Side-chain swaps in a minibinder against a Strongyloidea galectin

The starting design is a 67-residue minibinder that meshes its strands with those of a galectin from Strongyloidea. All structures and binding effects described here are computed, and none has been measured.

Target, possibly one domain of the protein: MKLSRLSLRFNINLLKKNGDIALHLNPRFNEKGKGFICGKGKPGCVIRNSLVNGEWGNEEREGKNPFEKGVGFDLEIKNEEYAFQIFVNGERFASYAHRIDPREVGGLQIQGDIELTGIQLVGN

Starting binder: LLTIRLNLFVLPEPLPKGKRRRTRTVKRFLNPDNFDFRGKASSGAPQRVTVDFDGGVITIEIEEEEQ

The predicted pose of the binder on its target:
């Protein structure tokens, strides 16, 4: 049986030089013919995790998926001392406590069924 | 530490993996206060964007998959 690959997928990764991922942000959308992808009453979510020394940690899934297919959005990730603070369209979505020294984040990767229309980096 | 702001567009449908990619590179010095880059929107093509901002020079590579 051939599985369909029609699932919409994208991720956003904050990276160390060694390829570890300080923040992996992976929205999951309700799929055709499926009820609840992220548990009862939650047809979608945004998975957050980290890749530390080549190993994935525990997933964080709390909150509704704020992303919509075919819609533009603004994503802000504030790298603060104790956590990333994540905002979508100006609204707080989640805090993500650091699992990797936040000063070691030196890269960003965006991939999948999305298009980039702007990047702004602001130091503090 | 940096704040990262992204303007992104979620495709309306997933697309099959493309057969070709186009790549363009933008290279700019990191101003310690800010950096701002605008890309041309192109609906219907999946992207991979890699940004390296370690070491005082920002490099952006954008790959698009074409059918």
């Amino acid at each position: 049986m051939k599985l369909s690959r029609l699932s919409l997928r994208f991720n956003i990764n904050l990276l160390k030089k060694n390829g570890d991922i300080a923040l992996h942000l992976n929205p999951r959308f309700n799929e055709k013919g499926k009820g609840f992808i992220c548990g009862k009453g939650k047809p979608g979510c945004v998975i957050r995790n980290s890749l530390v020394n080549g190993e994935w940690g525990n997933e964080e899934r709390e909150g509704k998926n704020p992303f919509e297919k075919g819609v533009g959005f603004d994503l802000e990730i504030k790298n603060e001392e104790y956590a990333f603070q994540i905002f979508v369209n100006g609204e707080r979505f989640a805090s993500y406590a650091h699992r990797i020294d936040p000063r070691e984040v030196g890269g960003l990767q965006i991939q999948g069924d999305i298009e980039l229309t702007g990047i702004q980096l602001v130091g503090n | 530490l940096l704040t990262i702001r992204l303007n992104l567009f979620v495709l309306p449908e997933p697309l099959p993996k493309g057969k070709r990619r186009r790549t363009r590179t933008v290279k700019r010095f990191l101003n310690p206060d800010n950096f701002d880059f605008r890309g041309k929107a192109s609906s219907g093509a999946p992207q991979r964007v890699t940004v390296d901002f370690d070491g005082g020079v920002i490099t952006i590579e954008i790959e698009e998959e074409e059918q």

The binder's first strand, L1 to V10, runs between the target stretches G70–N79 and E115–N124, forming backbone hydrogen bonds on both sides. Binder F35 and F37 pair with target L121 and I119, while binder Q47 to F53 follows the target from I114 back to G106. Each variant is built on the best design so far and compared with it.

What does L11F do? Binder L11, just past the first strand, packs against target D113 and E115 and makes backbone bonds to G70 and D113.

Prediction: The variant is expected to be a much weaker binder. Phenylalanine keeps those contacts and adds target I114, but the binder shifts and its F35 loses a backbone bond to target L121. The ring may be too bulky to fit without disturbing the strands.

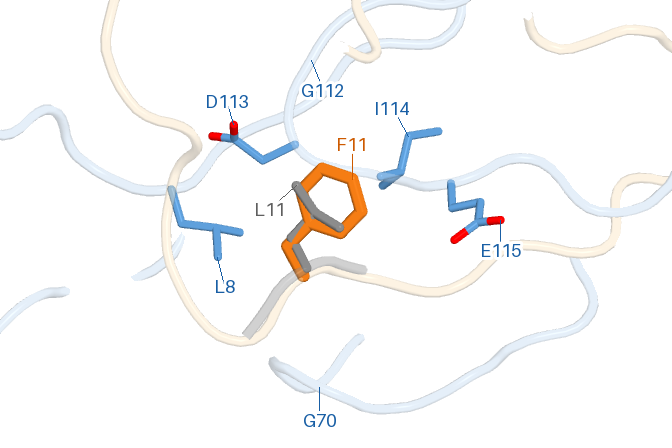
L11F beside target G70, D113, I114 and E115, with the old side chain gray, the new one orange and target residues blue. The close-ups each come from a single predicted structure, whose polar contacts are dashed; the description keeps to bonds found in a majority of the models.

How about E61D? Binder E61 lies in the fifth strand, with no lasting target contact.

Prediction: It scores level with the starting design. Aspartate also stays clear of the target, so shortening this acid probably matters little.

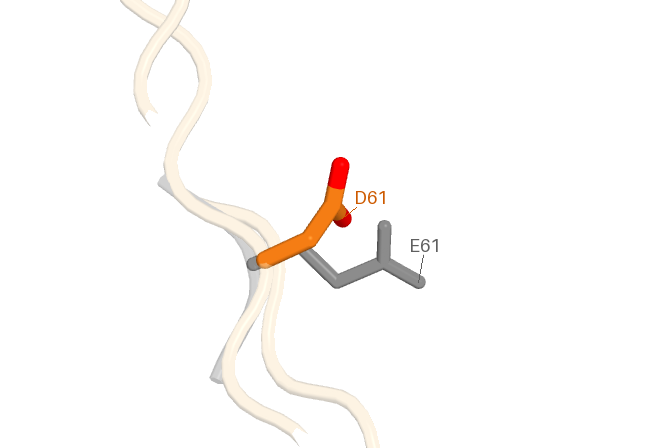
E61D, with no target residue near enough to draw.

What happens with Q47I? In the binder's fourth strand, Q47 makes backbone bonds to target G112 and I114, rests against E115 and hydrogen-bonds to the backbone of L116.

Prediction: The swap is expected to reduce affinity. Isoleucine only grazes the target, and those bonds disappear. Its side chain cannot hydrogen-bond, a likely drawback beside exposed backbone.

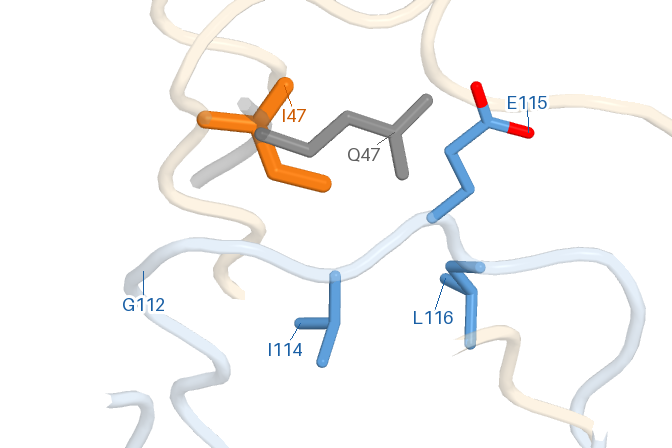
Q47I near target G112, I114, E115 and L116.

What if L2F and F37Q come together? Binder L2 makes a backbone bond to target N79, while binder F37 pairs with and packs against target I119.

Prediction: Together they score far below the starting design. F2 keeps its bond and adds packing on target N79 and V105, but Q37 loses hold of the target and the binder moves. Losing the ring against I119 is a plausible cause, though the two effects cannot be separated.

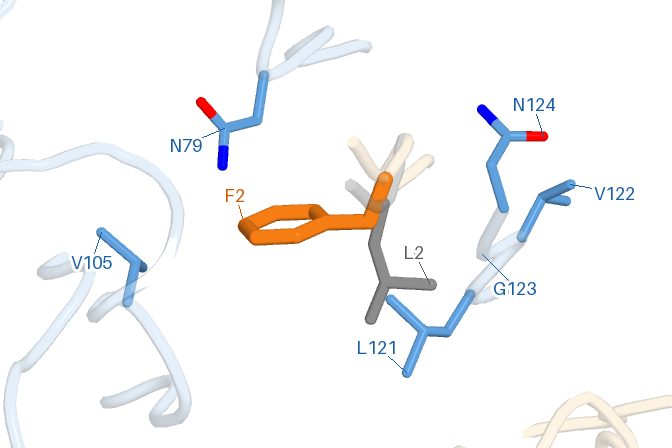
L2F among target N79, V105 and L121 to N124.

Where does L1T lead? The binder's first residue lies against target N79, E80, P102 and R103, with a backbone bond to N124.

Prediction: This variant is expected to be a stronger binder and becomes the best design so far. Threonine keeps the backbone bond and sheds the packing. The contacts don't explain the gain, although a small, polar, strand-friendly residue may suit these largely polar surroundings.

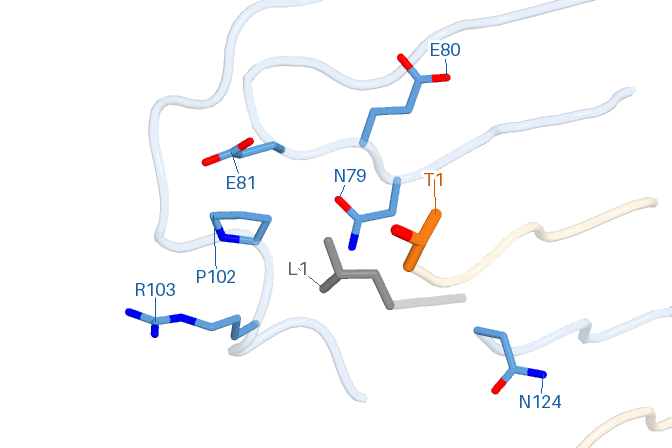
L1T near target N79, E80, P102, R103 and N124.

What about F35R with F37Y? These phenylalanines in the binder's third strand pack against target L121 and I119, respectively, and pair with their backbones.

Prediction: The pair is predicted to impair binding severely. Neither new residue holds a steady contact, the binder shifts, and its G39 and G44 lose bonds to the target. Added charge and polarity probably suit this hydrophobic patch poorly, but neither swap is tested alone.

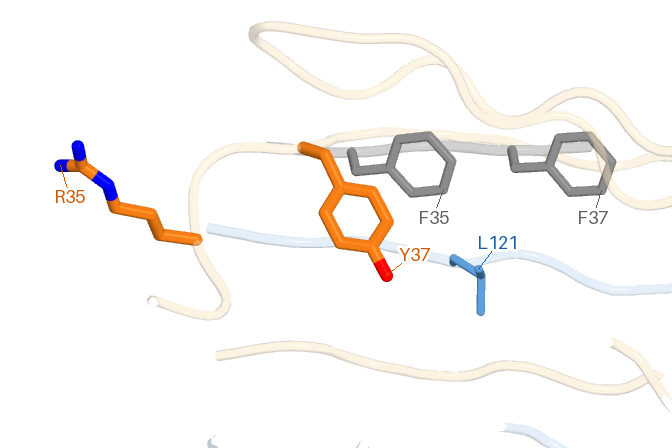
F35R and F37Y near target L121, with the old binder laid onto the new pose.

How does N7K fare? Midway along the first strand, binder N7 hydrogen-bonds to target D74 and to the backbone at T117 and G118.

Prediction: It scores far below the best design so far. Lysine keeps the backbone bonds and forms a salt bridge with D74, yet neighboring binder residues L6, L8 and V10 each lose some packing. The longer side chain may unsettle the strand by more than the charge pair repays.

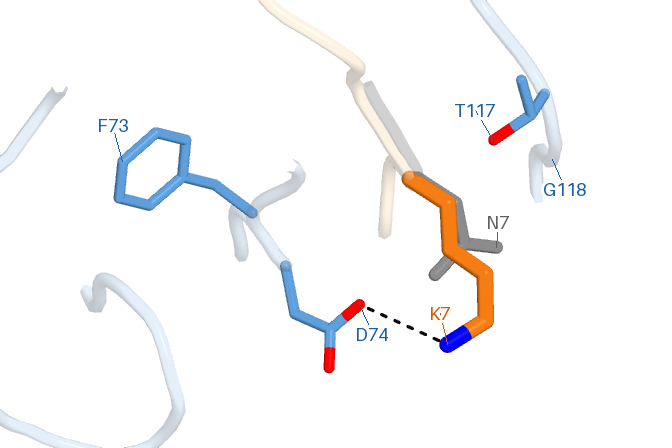
N7K among target F73, D74, T117 and G118.

What does R5N change? Binder R5, in the same strand, forms a salt bridge with target E76 and lies against Q120, pairing with its backbone.

Prediction: Affinity is expected to fall. Asparagine still bonds to Q120 but loses E76, probably because it lacks arginine's reach and charge.

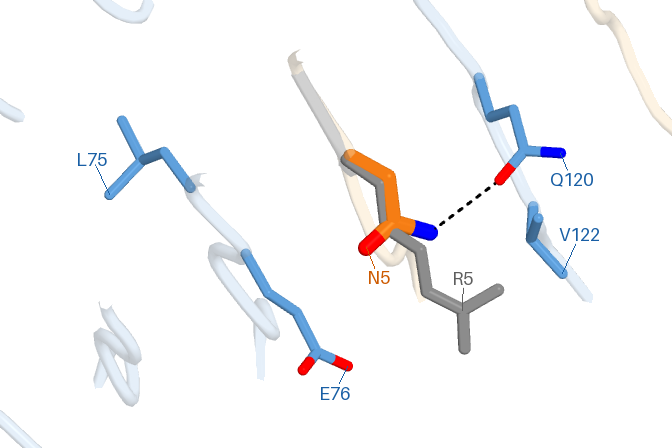
R5N beside target E76, Q120 and V122.

And D54E? In the best design so far, binder loop residue D54 touches target K17 and G106, with a backbone bond to the latter.

Prediction: The swap is expected to enhance affinity and is carried forward with L1T. Glutamate gives up G106 but forms a salt bridge with K17. Aspartate made that bridge in the starting design too, so the extra length may simply make it easier to maintain.

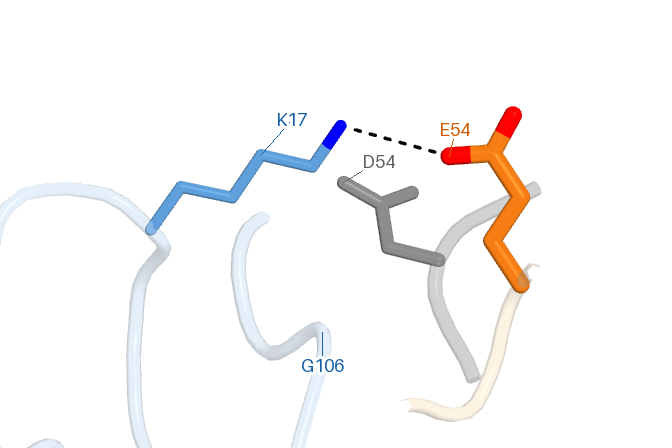
D54E beside target K17 and G106.

What comes of N34T with G55T? Both sit in binder loops, where N34 brushes target Q120 and L121 and G55 has no stable target contact.

Prediction: The combination is predicted to improve binding, and both swaps are kept. Neither threonine adds a contact, though binder L8 gains packing on target I12 and binder R48 regains a hydrogen bond to target Q111. The benefit may come through loop shape and cannot be assigned to either swap.

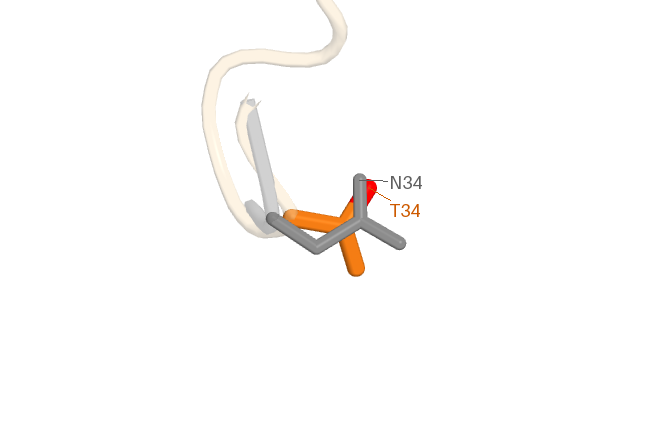
N34T, with no target residue close enough to show.

What is the effect of L6I? Binder L6 pairs with target L75 and nestles among the hydrophobic L75, L108, I110 and I119.

Prediction: Expected affinity is about unchanged, and leucine stays. Isoleucine loses I119 but keeps the rest, suggesting that this pocket accepts either shape.

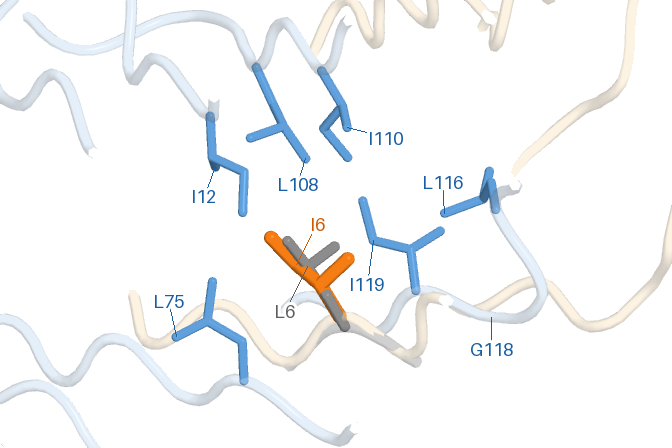
L6I among target L75, L108, I110 and I119.

How about T50N? Binder T50, in the fourth strand, only skims target L108 and Q109.

Prediction: The variant scores about the same and is not kept. Asparagine gains a hydrogen bond to Q109, which may be worth little when water can supply the same bond.

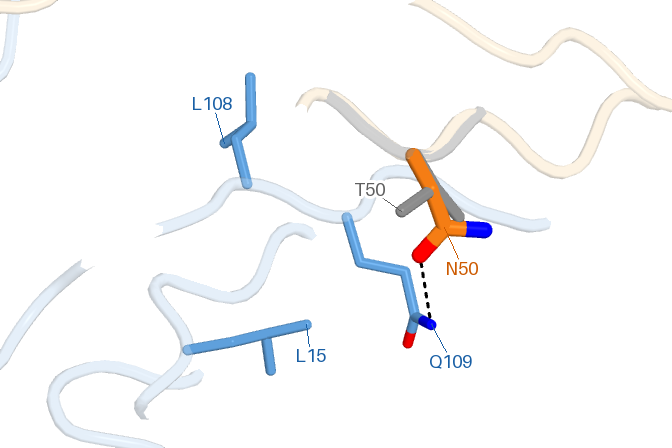
T50N near target L108 and Q109.

What does D52T do? Further along that strand, binder D52 makes only glancing contact with target G106.

Prediction: A much weaker binder is expected. Threonine grazes target G106 and G107, while binder L6, L8 and L30 lose packing elsewhere. The local contacts don't account for so large a drop; aspartate may help shape the adjoining loop.

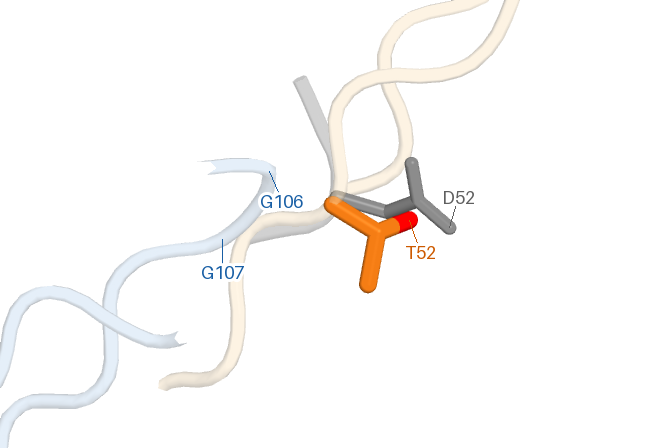
D52T beside target G106 and G107.

What happens with P12L? Binder P12 sits in the loop after the first strand, against target G70.

Prediction: Binding is predicted to stay much as it is, so proline remains. Leucine touches the same glycine, suggesting that proline's rigidity is dispensable here.

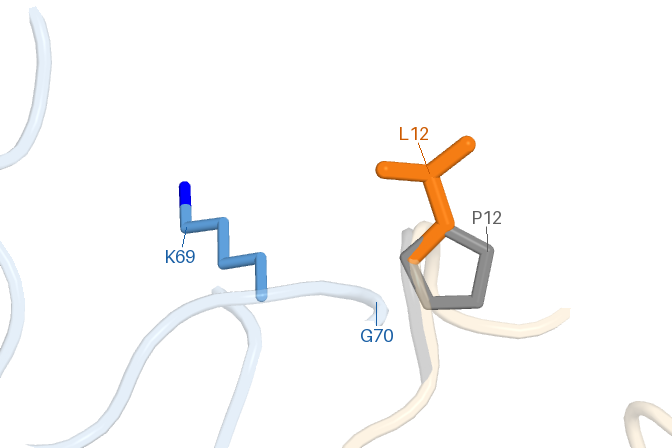
P12L near target K69 and G70.

How does R48K compare? Binder R48, in the fourth strand, lies against target Q111 and hydrogen-bonds to it.

Prediction: It scores on a par with the best design so far, which keeps arginine. Lysine retains the packing without the hydrogen bond, so that bond seems to contribute little.

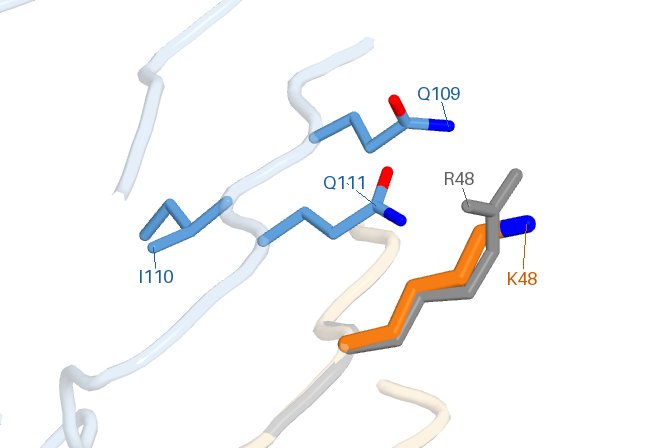
R48K beside target Q109, I110 and Q111.

What about P16F? Binder P16 is a loop residue with no persistent target contact.

Prediction: The swap is expected to reduce affinity sharply. Phenylalanine reaches target S4, but binder L11 and F35 lose backbone bonds to target G70 and L121. Proline may hold the loop in a shape that supports those pairings.

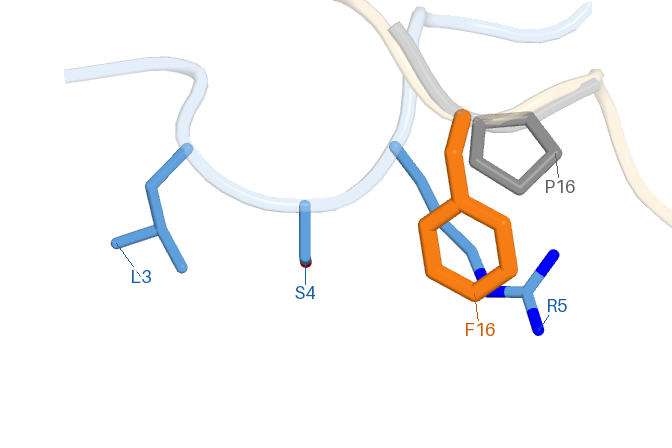
P16F near target L3, S4 and R5.

The best design overall carries L1T, N34T, D54E and G55T. It is expected to be a much stronger binder than the start, and its interface is modelled with confidence.

Final binder: TLTIRLNLFVLPEPLPKGKRRRTRTVKRFLNPDTFDFRGKASSGAPQRVTVDFETGVITIEIEEEEQ

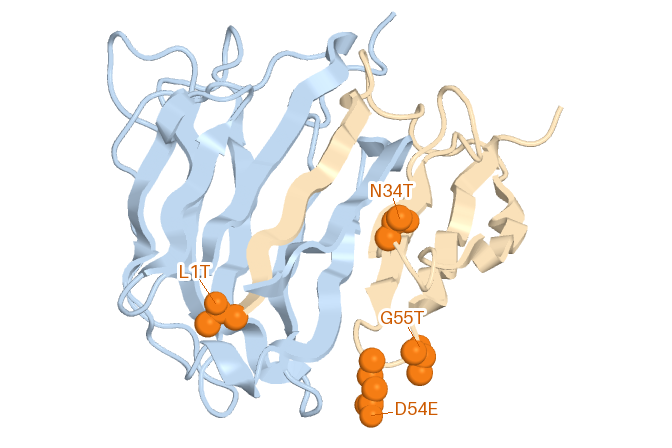
The final complex, with the target pale blue, the binder pale orange and the changed side chains as orange spheres.

For this target, the predictions favor a well-paired first strand, with binder I4, L6, L8 and V10 supplying hydrophobic packing and either leucine or isoleucine at position 6. They also favor keeping binder F35 and F37 against target L121 and I119. Polar positions on the binder do best with a long, positive R5 for target E76, a compact N7 for target D74, a hydrogen-bonding Q47 for the backbone around target L116, and a long, acidic E54 for target K17. Threonine is preferred at binder position 1, and as a pair at 34 and 55.

The predictions argue against phenylalanine at binder positions 11 and 16, lysine at 7, asparagine at 5, isoleucine at 47 and threonine at 52, and against both double swaps that replace F37. A new contact is a poor bargain in these models when it comes at the cost of existing strand pairing or hydrophobic packing.